The target is the HTH-type transcriptional repressor of iron proteins A, from Burkholderiales.

Target sequence: MPLGVALPQDKRLRTLCEAVLDDPTRHDTLADWSRDVGASERTVARLFRQDLGTSFVQWRQQVLLARALSLAARGTPMGQIASELGYASPSAFSAMVRRSVGAPPSRFFASA

Starting minibinder: MWTIEELIKTFEEIIEEARKRGVSEKLLKKFKRLFELLVEENPDNPKVIRHWVHILKHALKKLQ

Predicted starting complex, target first:
């Protein structure tokens, strides 16, 4: 079994995805992320659909969800997690979790 | 071409590597639970599941 579950093949998309994985809150918009790799927003949006089968917005929310799980496992309260990940409230964070995995945070995060 | 079965096996290898690095069983159980729910929500879409495996691998690698 290959260890390298493949990153996107396009070099610019791969660079963008690695940067988002490192710090998903650096930029708010795809346009800003796209500029960092010298590509247009339209080009990057197309590449997300073609190579990853999803949108940038959906993909970034998944990165944020994974980061949230790590924070929660270390005992970080839900409100602080929401704040650190750029959500206005625990309710906004909860809405993202429900949209991303179809289940409320209480099913993932054993305590608040 | 990745099958769901191959992706599940890859995720299990990622979990084992994290265990060897000292990540607690309690935390590994939470990552396994998240992965299980993601597979349930995308049962016939290996491209999307492959993507989630990569995200979870990266998240586990950033843990100390």
């Amino acid at each position: 079994m290959p260890l390298g579950v493949a990153l996107p093949q396009d070099k610019r998309l791969r660079t963008l995805c690695e940067a988002v994985l490192d710090d998903p809150t650096r930029h708010d918009t795809l346009a800003d992320w796209s500029r960092d790799v010298g590509a247009s927003e339209r080009t990057v949006a197309r590449l997300f659909r073609q190579d990853l089968g999803t949108s940038f917005v959906q993909w970034r929310q998944q990165v944020l969800l994974a980061r949230a799980l790590s924070l929660a496992a270390r005992g970080t309260p839900m409100g602080q997690i929401a704040s650190e990940l750029g959500y206005a409230s625990p309710s906004a964070f909860s809405a993202m979790v429900r949209r991303s995995v179809g289940a409320p945070p209480s099913r993932f995060f054993a305590s608040a | 071409m990745w099958t769901i079965e191959e992706l599940i096996k890859t995720f299990e290898e990622i979990i084992e590597e994290a265990r060897k690095r000292g990540v607690s069983e309690k935390l590994l159980k939470k990552f396994k639970r998240l992965f299980e729910l993601l597979v349930e929500e995308n049962p016939d879409n290996p491209k999307v599941i492959r993507h989630w495996v990569h995200i979870l691998k990266h998240a586990l690698k950033k843990l100390q």

All structures here are predictions, and every binding outcome is inferred from them rather than measured.

The first variant changes binder Asn42 to His, Trp52 to Phe and His58 to Tyr, and the predicted effect is negative. In the starting design, Trp52 rests against target Gln62 and His58 against target Leu21, while Asn42 has no steady partner. The variant cannot be placed on the target with confidence, so its contacts offer no explanation. The starting design remains the current lead.

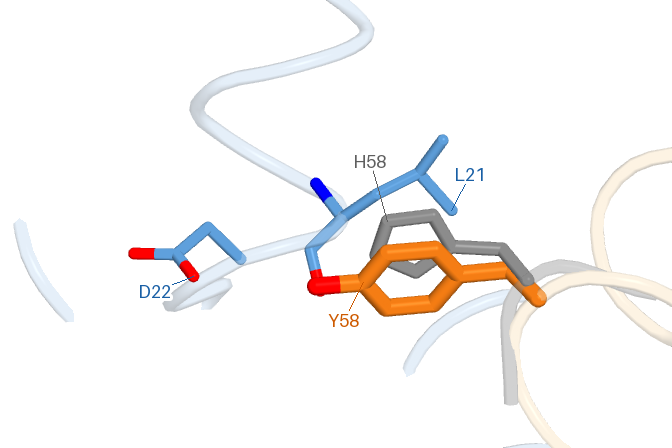
Binder His58 to Tyr beside target Leu21 and Asp22, with the old side chain gray, the new one orange and target residues blue. These views use one predicted model apiece and draw its polar contacts as dashes; the discussion ignores those that don't recur across predictions.

Changing binder Glu6 to Asp, Leu27 to Gln and Leu63 to Tyr also has a negative predicted effect. The original residues touch target Met1, Ala73 and Ser70, respectively. Adding polar groups where two leucines pack may be costly, but there is no reliable pose to check that against.

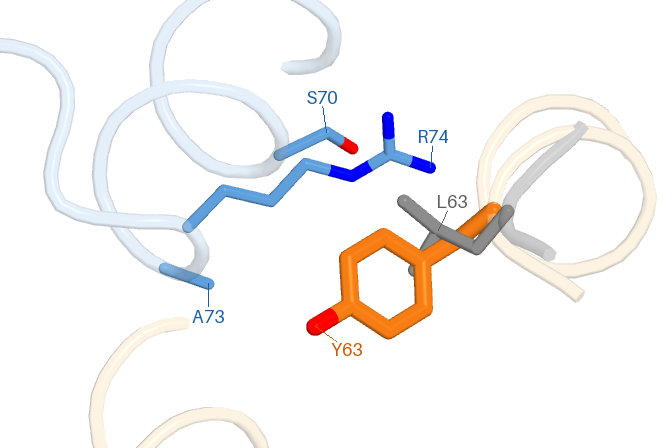
Binder Leu63 to Tyr, with target Ser70, Ala73 and Arg74.

Next come binder Glu41 to Phe, Lys47 to Tyr and Val53 to Phe. The predicted effect is negative. Only Lys47 has substantial contacts beforehand, hydrogen bonding to the backbone of target Gln50 and lying against target Asp51 and Leu52. A rigid ring may not reproduce lysine's flexible reach, though the variant's placement is too uncertain to tell.

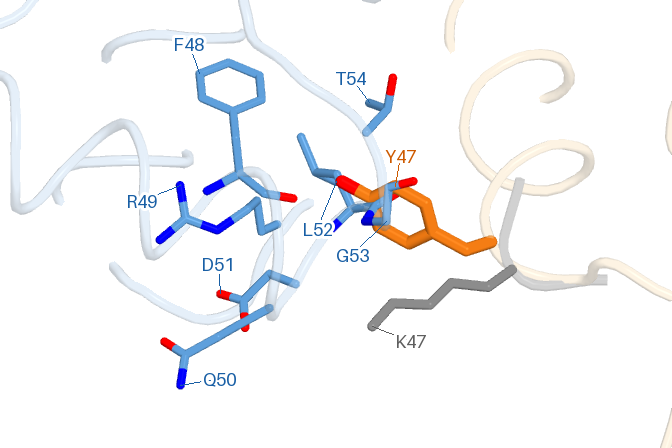
Binder Lys47 to Tyr, overlaid on the earlier design's pose, near target Gln50, Asp51 and Leu52.

With binder Arg33 to Lys, His51 to Asn and Leu63 to Phe, the predicted effect is strongly positive. Asn51 keeps histidine's packing against target Leu52 and Trp59, but its hydrogen bond goes to the Leu52 backbone instead of Trp59. Phe63 retains the contact with target Ser70 and also reaches Arg74, whose long side chain offers a good surface for a ring. Lys33 gives up arginine's contact with target Phe108, while binder His58 gains a hydrogen bond to target Asp22.

The compact amide and the broader ring are both plausible contributors, but neither is tested alone. All three edits carry forward into the current lead.

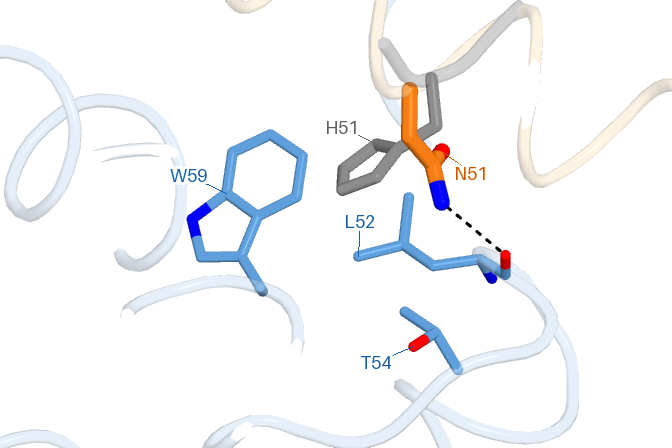
Binder His51 to Asn among target Leu52, Thr54 and Trp59.

Binder Glu17 to Phe, His58 to Arg and Lys62 to Trp together have a strongly negative predicted effect. Arg58 still touches target Leu21 and forms salt bridges with target Glu18 and Asp22. Trp62 removes a positive charge near target Arg67 and packs against that residue, Ala66 and Ser70, while Phe17 finds no steady partner. These contacts look attractive and do not explain the loss.

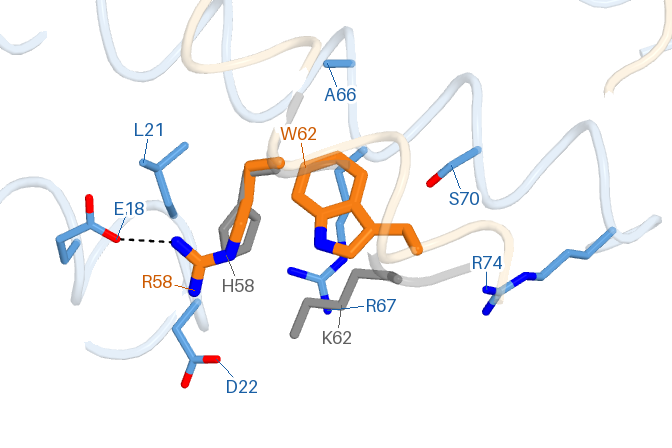
Binder Lys62 to Trp and His58 to Arg, with target Glu18, Leu21, Asp22, Ala66, Arg67 and Ser70.

For binder Lys26 to Arg, Phe31 to Met and Lys47 to Gln, the predicted effect is negative. Met31 only grazes target Leu69, where the ring had packed. Gln47 bonds to the backbone of target Leu52 instead of Gln50, and position 26 moves from target Ser111 to Ala73. The whole binder shifts and its Phe63 leaves target Ser70 and Arg74, suggesting that the new hydrogen bonds do not repay the lost packing.

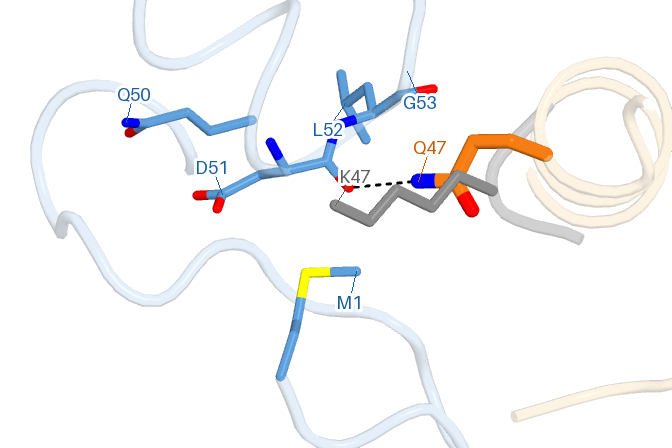
Binder Lys47 to Gln beside target Gln50, Asp51, Leu52 and Gly53.

The next variant takes binder Glu13 to Ile, Lys30 to Thr and Ile55 to Leu, with a strongly negative predicted effect. In the current lead, Ile55 nestles among target Leu21, Trp59, Gln62 and Val63, and Lys30 lies along target Leu69 and bonds to the Phe109 backbone. No dependable pose emerges. Leucine's different branching or threonine's shorter reach could be responsible.

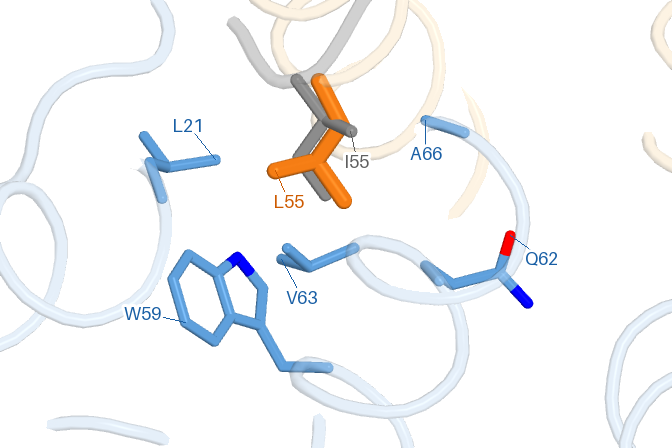
Binder Ile55 to Leu among target Leu21, Trp59, Gln62 and Val63.

Combining binder Leu34 to Tyr, Asn51 to Val and Trp52 to His gives a large negative predicted effect. Tyrosine adds bulk and a hydroxyl where leucine meets target Leu69 and Phe108. Valine's side chain cannot bond to the target Leu52 backbone, and histidine offers target Gln62 less surface than tryptophan. Any of these could matter, and the modelled complex is too uncertain to separate them.

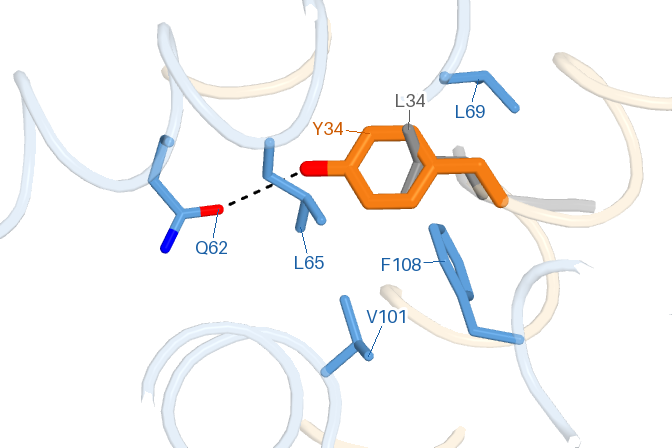
Binder Leu34 to Tyr, with target Leu65, Leu69, Val101 and Phe108.

When binder Leu34 to Met, Lys47 to Glu and Ile55 to Met come together, the predicted effect is strongly negative. Two branched hydrophobic residues become flexible methionines, and glutamate cannot donate lysine's hydrogen bond to the target Gln50 backbone. Poorer packing and the charge reversal are reasonable suspects, although again no trustworthy pose is available.

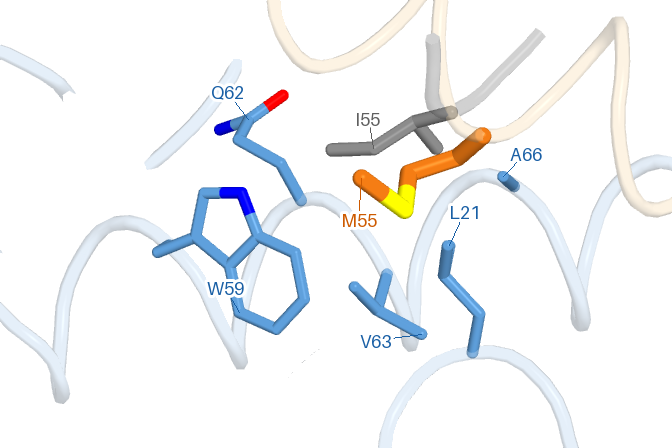
Binder Ile55 to Met beside target Leu21, Trp59, Gln62 and Val63.

Binder Trp2 to Tyr, Leu37 to Gly and His54 to Val leave predicted binding about the same. Tyr2 trades a contact with target Gly4 for packing on Val5 and a bond to the Ala6 backbone. Gly37 loses target Phe108, while Val54 keeps the contact with target Leu7. The changes may be minor or may cancel, and none is carried forward.

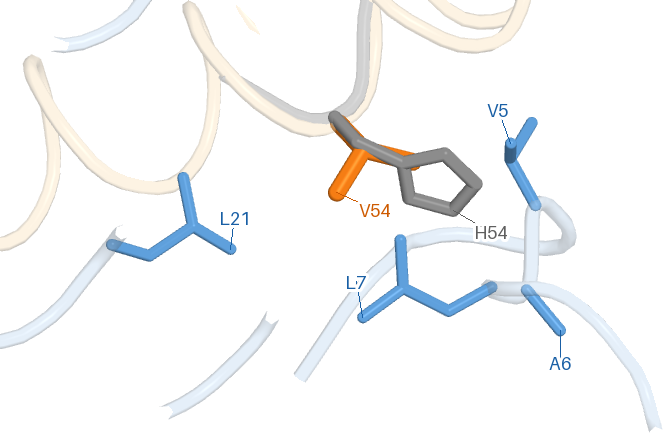
Binder His54 to Val near target Val5, Ala6, Leu7 and Leu21.

The following variant has binder Asn42 to His, Val48 to Ala and Lys62 to Glu, and its predicted effect is positive. Lys62 sat close to the like charge of target Arg67. Glutamate removes that pairing, and a backbone hydrogen bond now links position 62 with target Arg74. Position 42 still has no steady contact, and Ala48 drops a faint touch on target Leu52 and Gly53.

Relief of charge repulsion is a natural reading, though the other edits could contribute. This variant becomes the current lead, with all three edits retained.

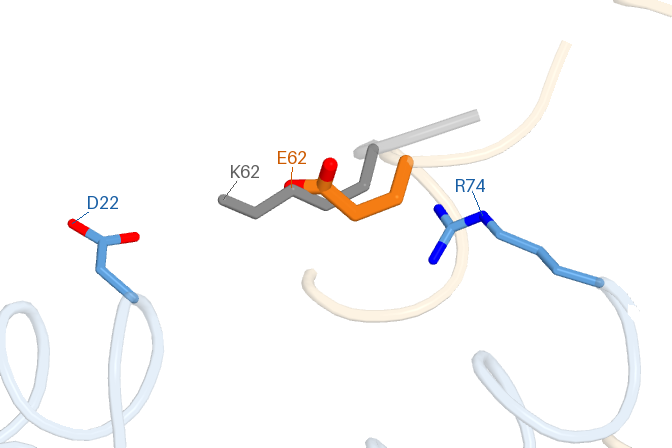
Binder Lys62 to Glu, with target Asp22 and Arg74.

Changing binder Leu37 to Gly, His58 to Tyr and Ala59 to Ile has a strongly negative predicted effect. Gly37 loses target Val101, and Tyr58 touches target Leu21 and Asp22 without histidine's hydrogen bond. Ile59 gains packing against target Ala66 and Arg67, while binder Phe63 loses target Ala73. Since glycine at 37 appeared earlier in a neutral variant, the added bulk at 58 and 59 is the likelier problem.

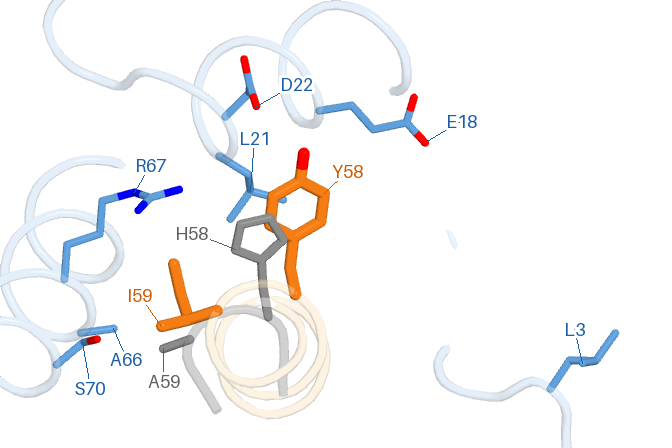
Binder His58 to Tyr and Ala59 to Ile, with target Leu21, Asp22, Ala66 and Arg67.

For binder Lys30 to Leu, Asn51 to Gly and Ala59 to Glu, the predicted effect is roughly neutral. Leu30 loses the backbone bond to target Phe109 but packs against target Leu69, Phe109 and Ala112. Gly51 gives up the bond to target Leu52, and Glu59 forms a salt bridge with target Arg67. The hydrogen bonds to target Asp22 and Arg74 also disappear, so the new contacts may be compensating, and none of these bonds looks indispensable. The current lead stays.

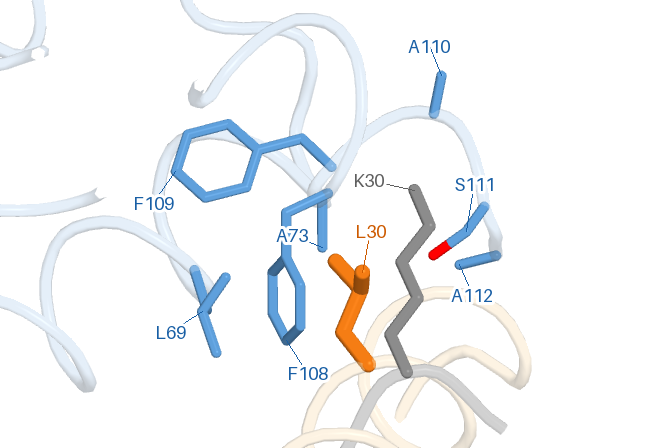
Binder Lys30 to Leu beside target Leu69, Phe109 and Ala112.

Next are binder Arg50 to Tyr, Lys57 to Tyr and His58 to Met, whose joint predicted effect is strongly negative. Tyr50 exchanges a bond to the target Asp51 backbone for contacts along the target's N-terminal stretch, which Tyr57 also touches. Met58 holds neither target Leu21 nor Asp22, and binder Ile55 loses target Leu21 and Gln62. Contacts with a probably flexible tail seem a poor substitute for that central packing.

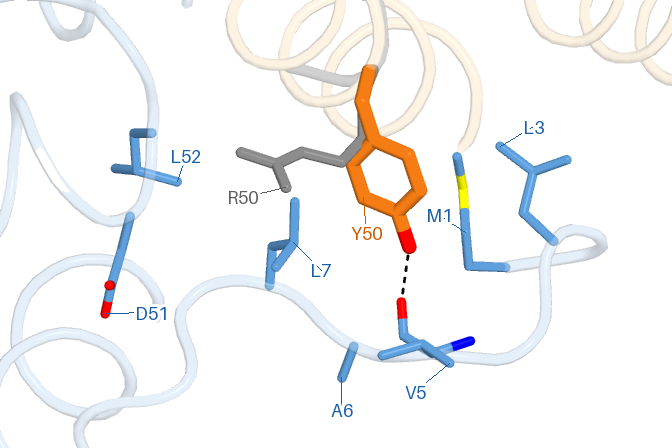
Binder Arg50 to Tyr, with target Met1, Leu3, Val5, Leu7 and Asp51.

With binder Trp2 to Tyr, Leu27 to Ile and His54 to Val, predicted binding is essentially unchanged. Ile27 meets target Ala73 as leucine did, Val54 keeps target Leu7, and both Tyr2 and Val54 pick up target Val5. These sites appear to accept other side chains that preserve the packing. The edits are not kept.

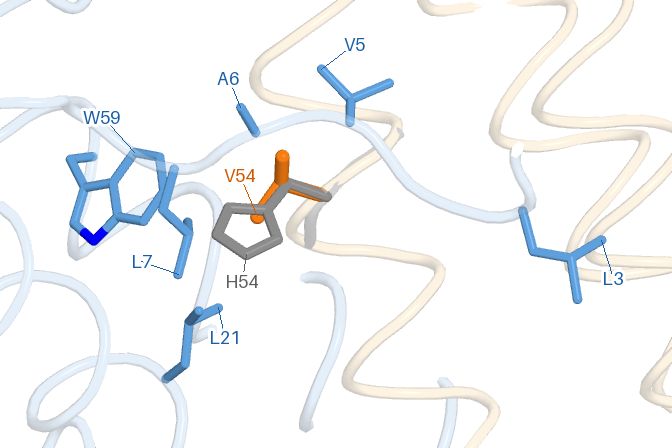
Binder His54 to Val among target Leu3, Val5, Leu7 and Leu21.

Binder Lys33 to Asp, Trp52 to Phe and His58 to Tyr produce a large negative predicted effect. Asp33 loses a marginal contact with target Phe108, and the smaller ring at 52 only brushes target Gln62. Tyr58 stays on target Leu21 but has no hydrogen bond to Asp22. Weakening two contacts on the same helix with little in return may account for the drop.

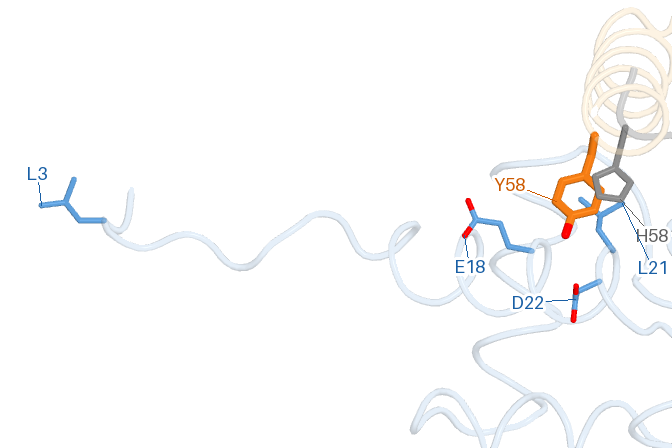
Binder His58 to Tyr near target Leu3, Glu18, Leu21 and Asp22.

Another variant pairs binder Lys33 to Glu and Arg50 to Glu with Trp52 to Phe. Its predicted effect is strongly negative. Glu33 packs against target Phe108 and Phe52 still meets target Gln62, but the backbone bonds from binder positions 50 and 47 to target Asp51 and Gln50 are both gone. An acid at 50 cannot donate such a bond and may be unwelcome near the target's aspartate.

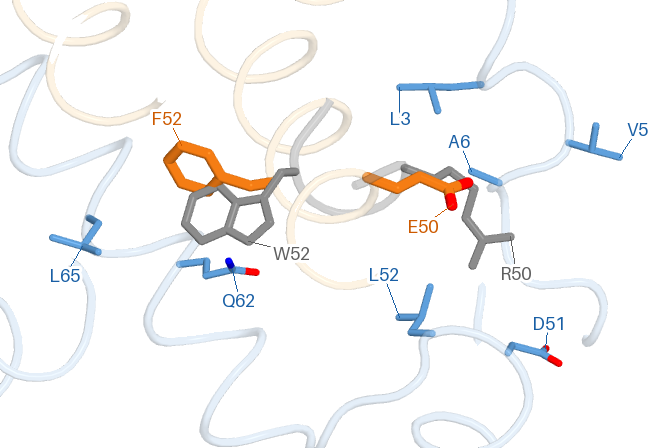
Binder Arg50 to Glu and Trp52 to Phe, with target Ala6, Asp51, Leu52 and Gln62.

After binder Lys33 to Ser, Trp52 to Phe and Phe63 to Leu, the predicted effect is negative. Ser33 has no steady partner, and Phe52 maintains the contact with target Gln62. Leu63 reaches only target Ser70, whereas phenylalanine also covered Ala73 and Arg74. This fits a preference for the ring at 63, although the accompanying edits prevent a clean attribution.

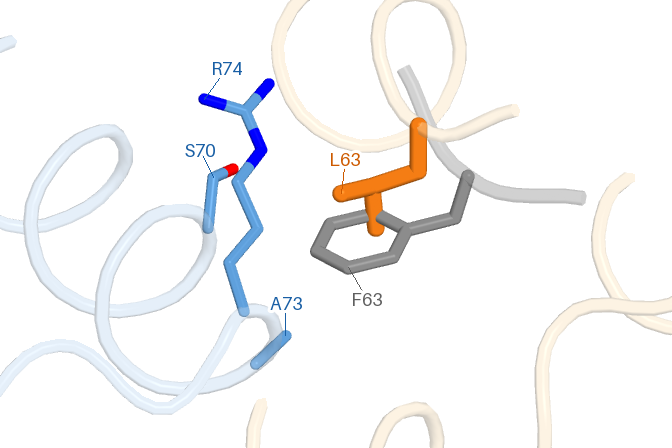
Binder Phe63 to Leu beside target Ser70, Ala73 and Arg74.

For binder Phe31 to Leu, Arg50 to Glu and Ala59 to Gln, the predicted effect is strongly negative. Leu31 scarcely reaches target Leu69, and Glu50 loses the bond to target Asp51. Gln59 finds the backbone of target Leu21, but the binder shifts, separating its Lys30, Leu37 and Lys47 from target Leu69, Val101 and Gln50. The earlier replacement of Phe31 also came with a shift, which suggests that this ring helps seat the binder.

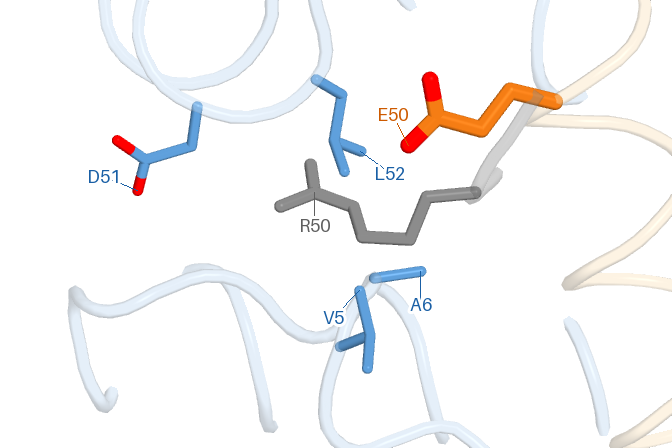
Binder Arg50 to Glu near target Val5, Ala6, Asp51 and Leu52.

The best design overall carries Arg33 to Lys, Asn42 to His, Val48 to Ala, His51 to Asn, Lys62 to Glu and Leu63 to Phe. Its predicted binding is far better than that of the starting design, and its interface is modelled with confidence.

Final sequence: MWTIEELIKTFEEIIEEARKRGVSEKLLKKFKKLFELLVEEHPDNPKAIRNWVHILKHALKEFQ

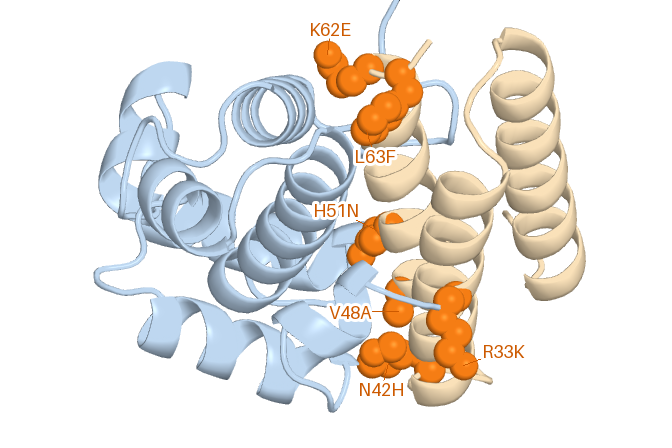
The final complex, with the target pale blue, the binder pale orange and side chains that differ from the start as orange spheres.

The predictions favor a binder that packs its second and third helices against this target, though each preference is inferred from edits made in groups. On the third helix, they favor branched Ile55 among target Leu21, Trp59, Gln62 and Val63, a broad Trp52 against target Gln62, and His58, which can both pack on target Leu21 and bond to Asp22. On the second, they favor aromatic Phe31 on target Leu69 and aliphatic Leu34 on target Leu65 and Phe108. Every variant that replaces one of these fares worse, even when the swap looks conservative.

Around that core, the predictions favor hydrogen bond donors facing the target backbone from Gln50 to Leu52: long, basic Lys47 and Arg50, and a compact Asn51, which seems more negotiable. At the binder's C-terminal end, they favor glutamate over lysine at 62, near target Arg67 and Arg74, and phenylalanine at 63 across target Ser70, Ala73 and Arg74. Binder positions 2, 27 and 54 show some room for other hydrophobic side chains. The changes to avoid are acids at binder 47 or 50, larger residues at 58, and new peripheral contacts that come at the expense of the central packing.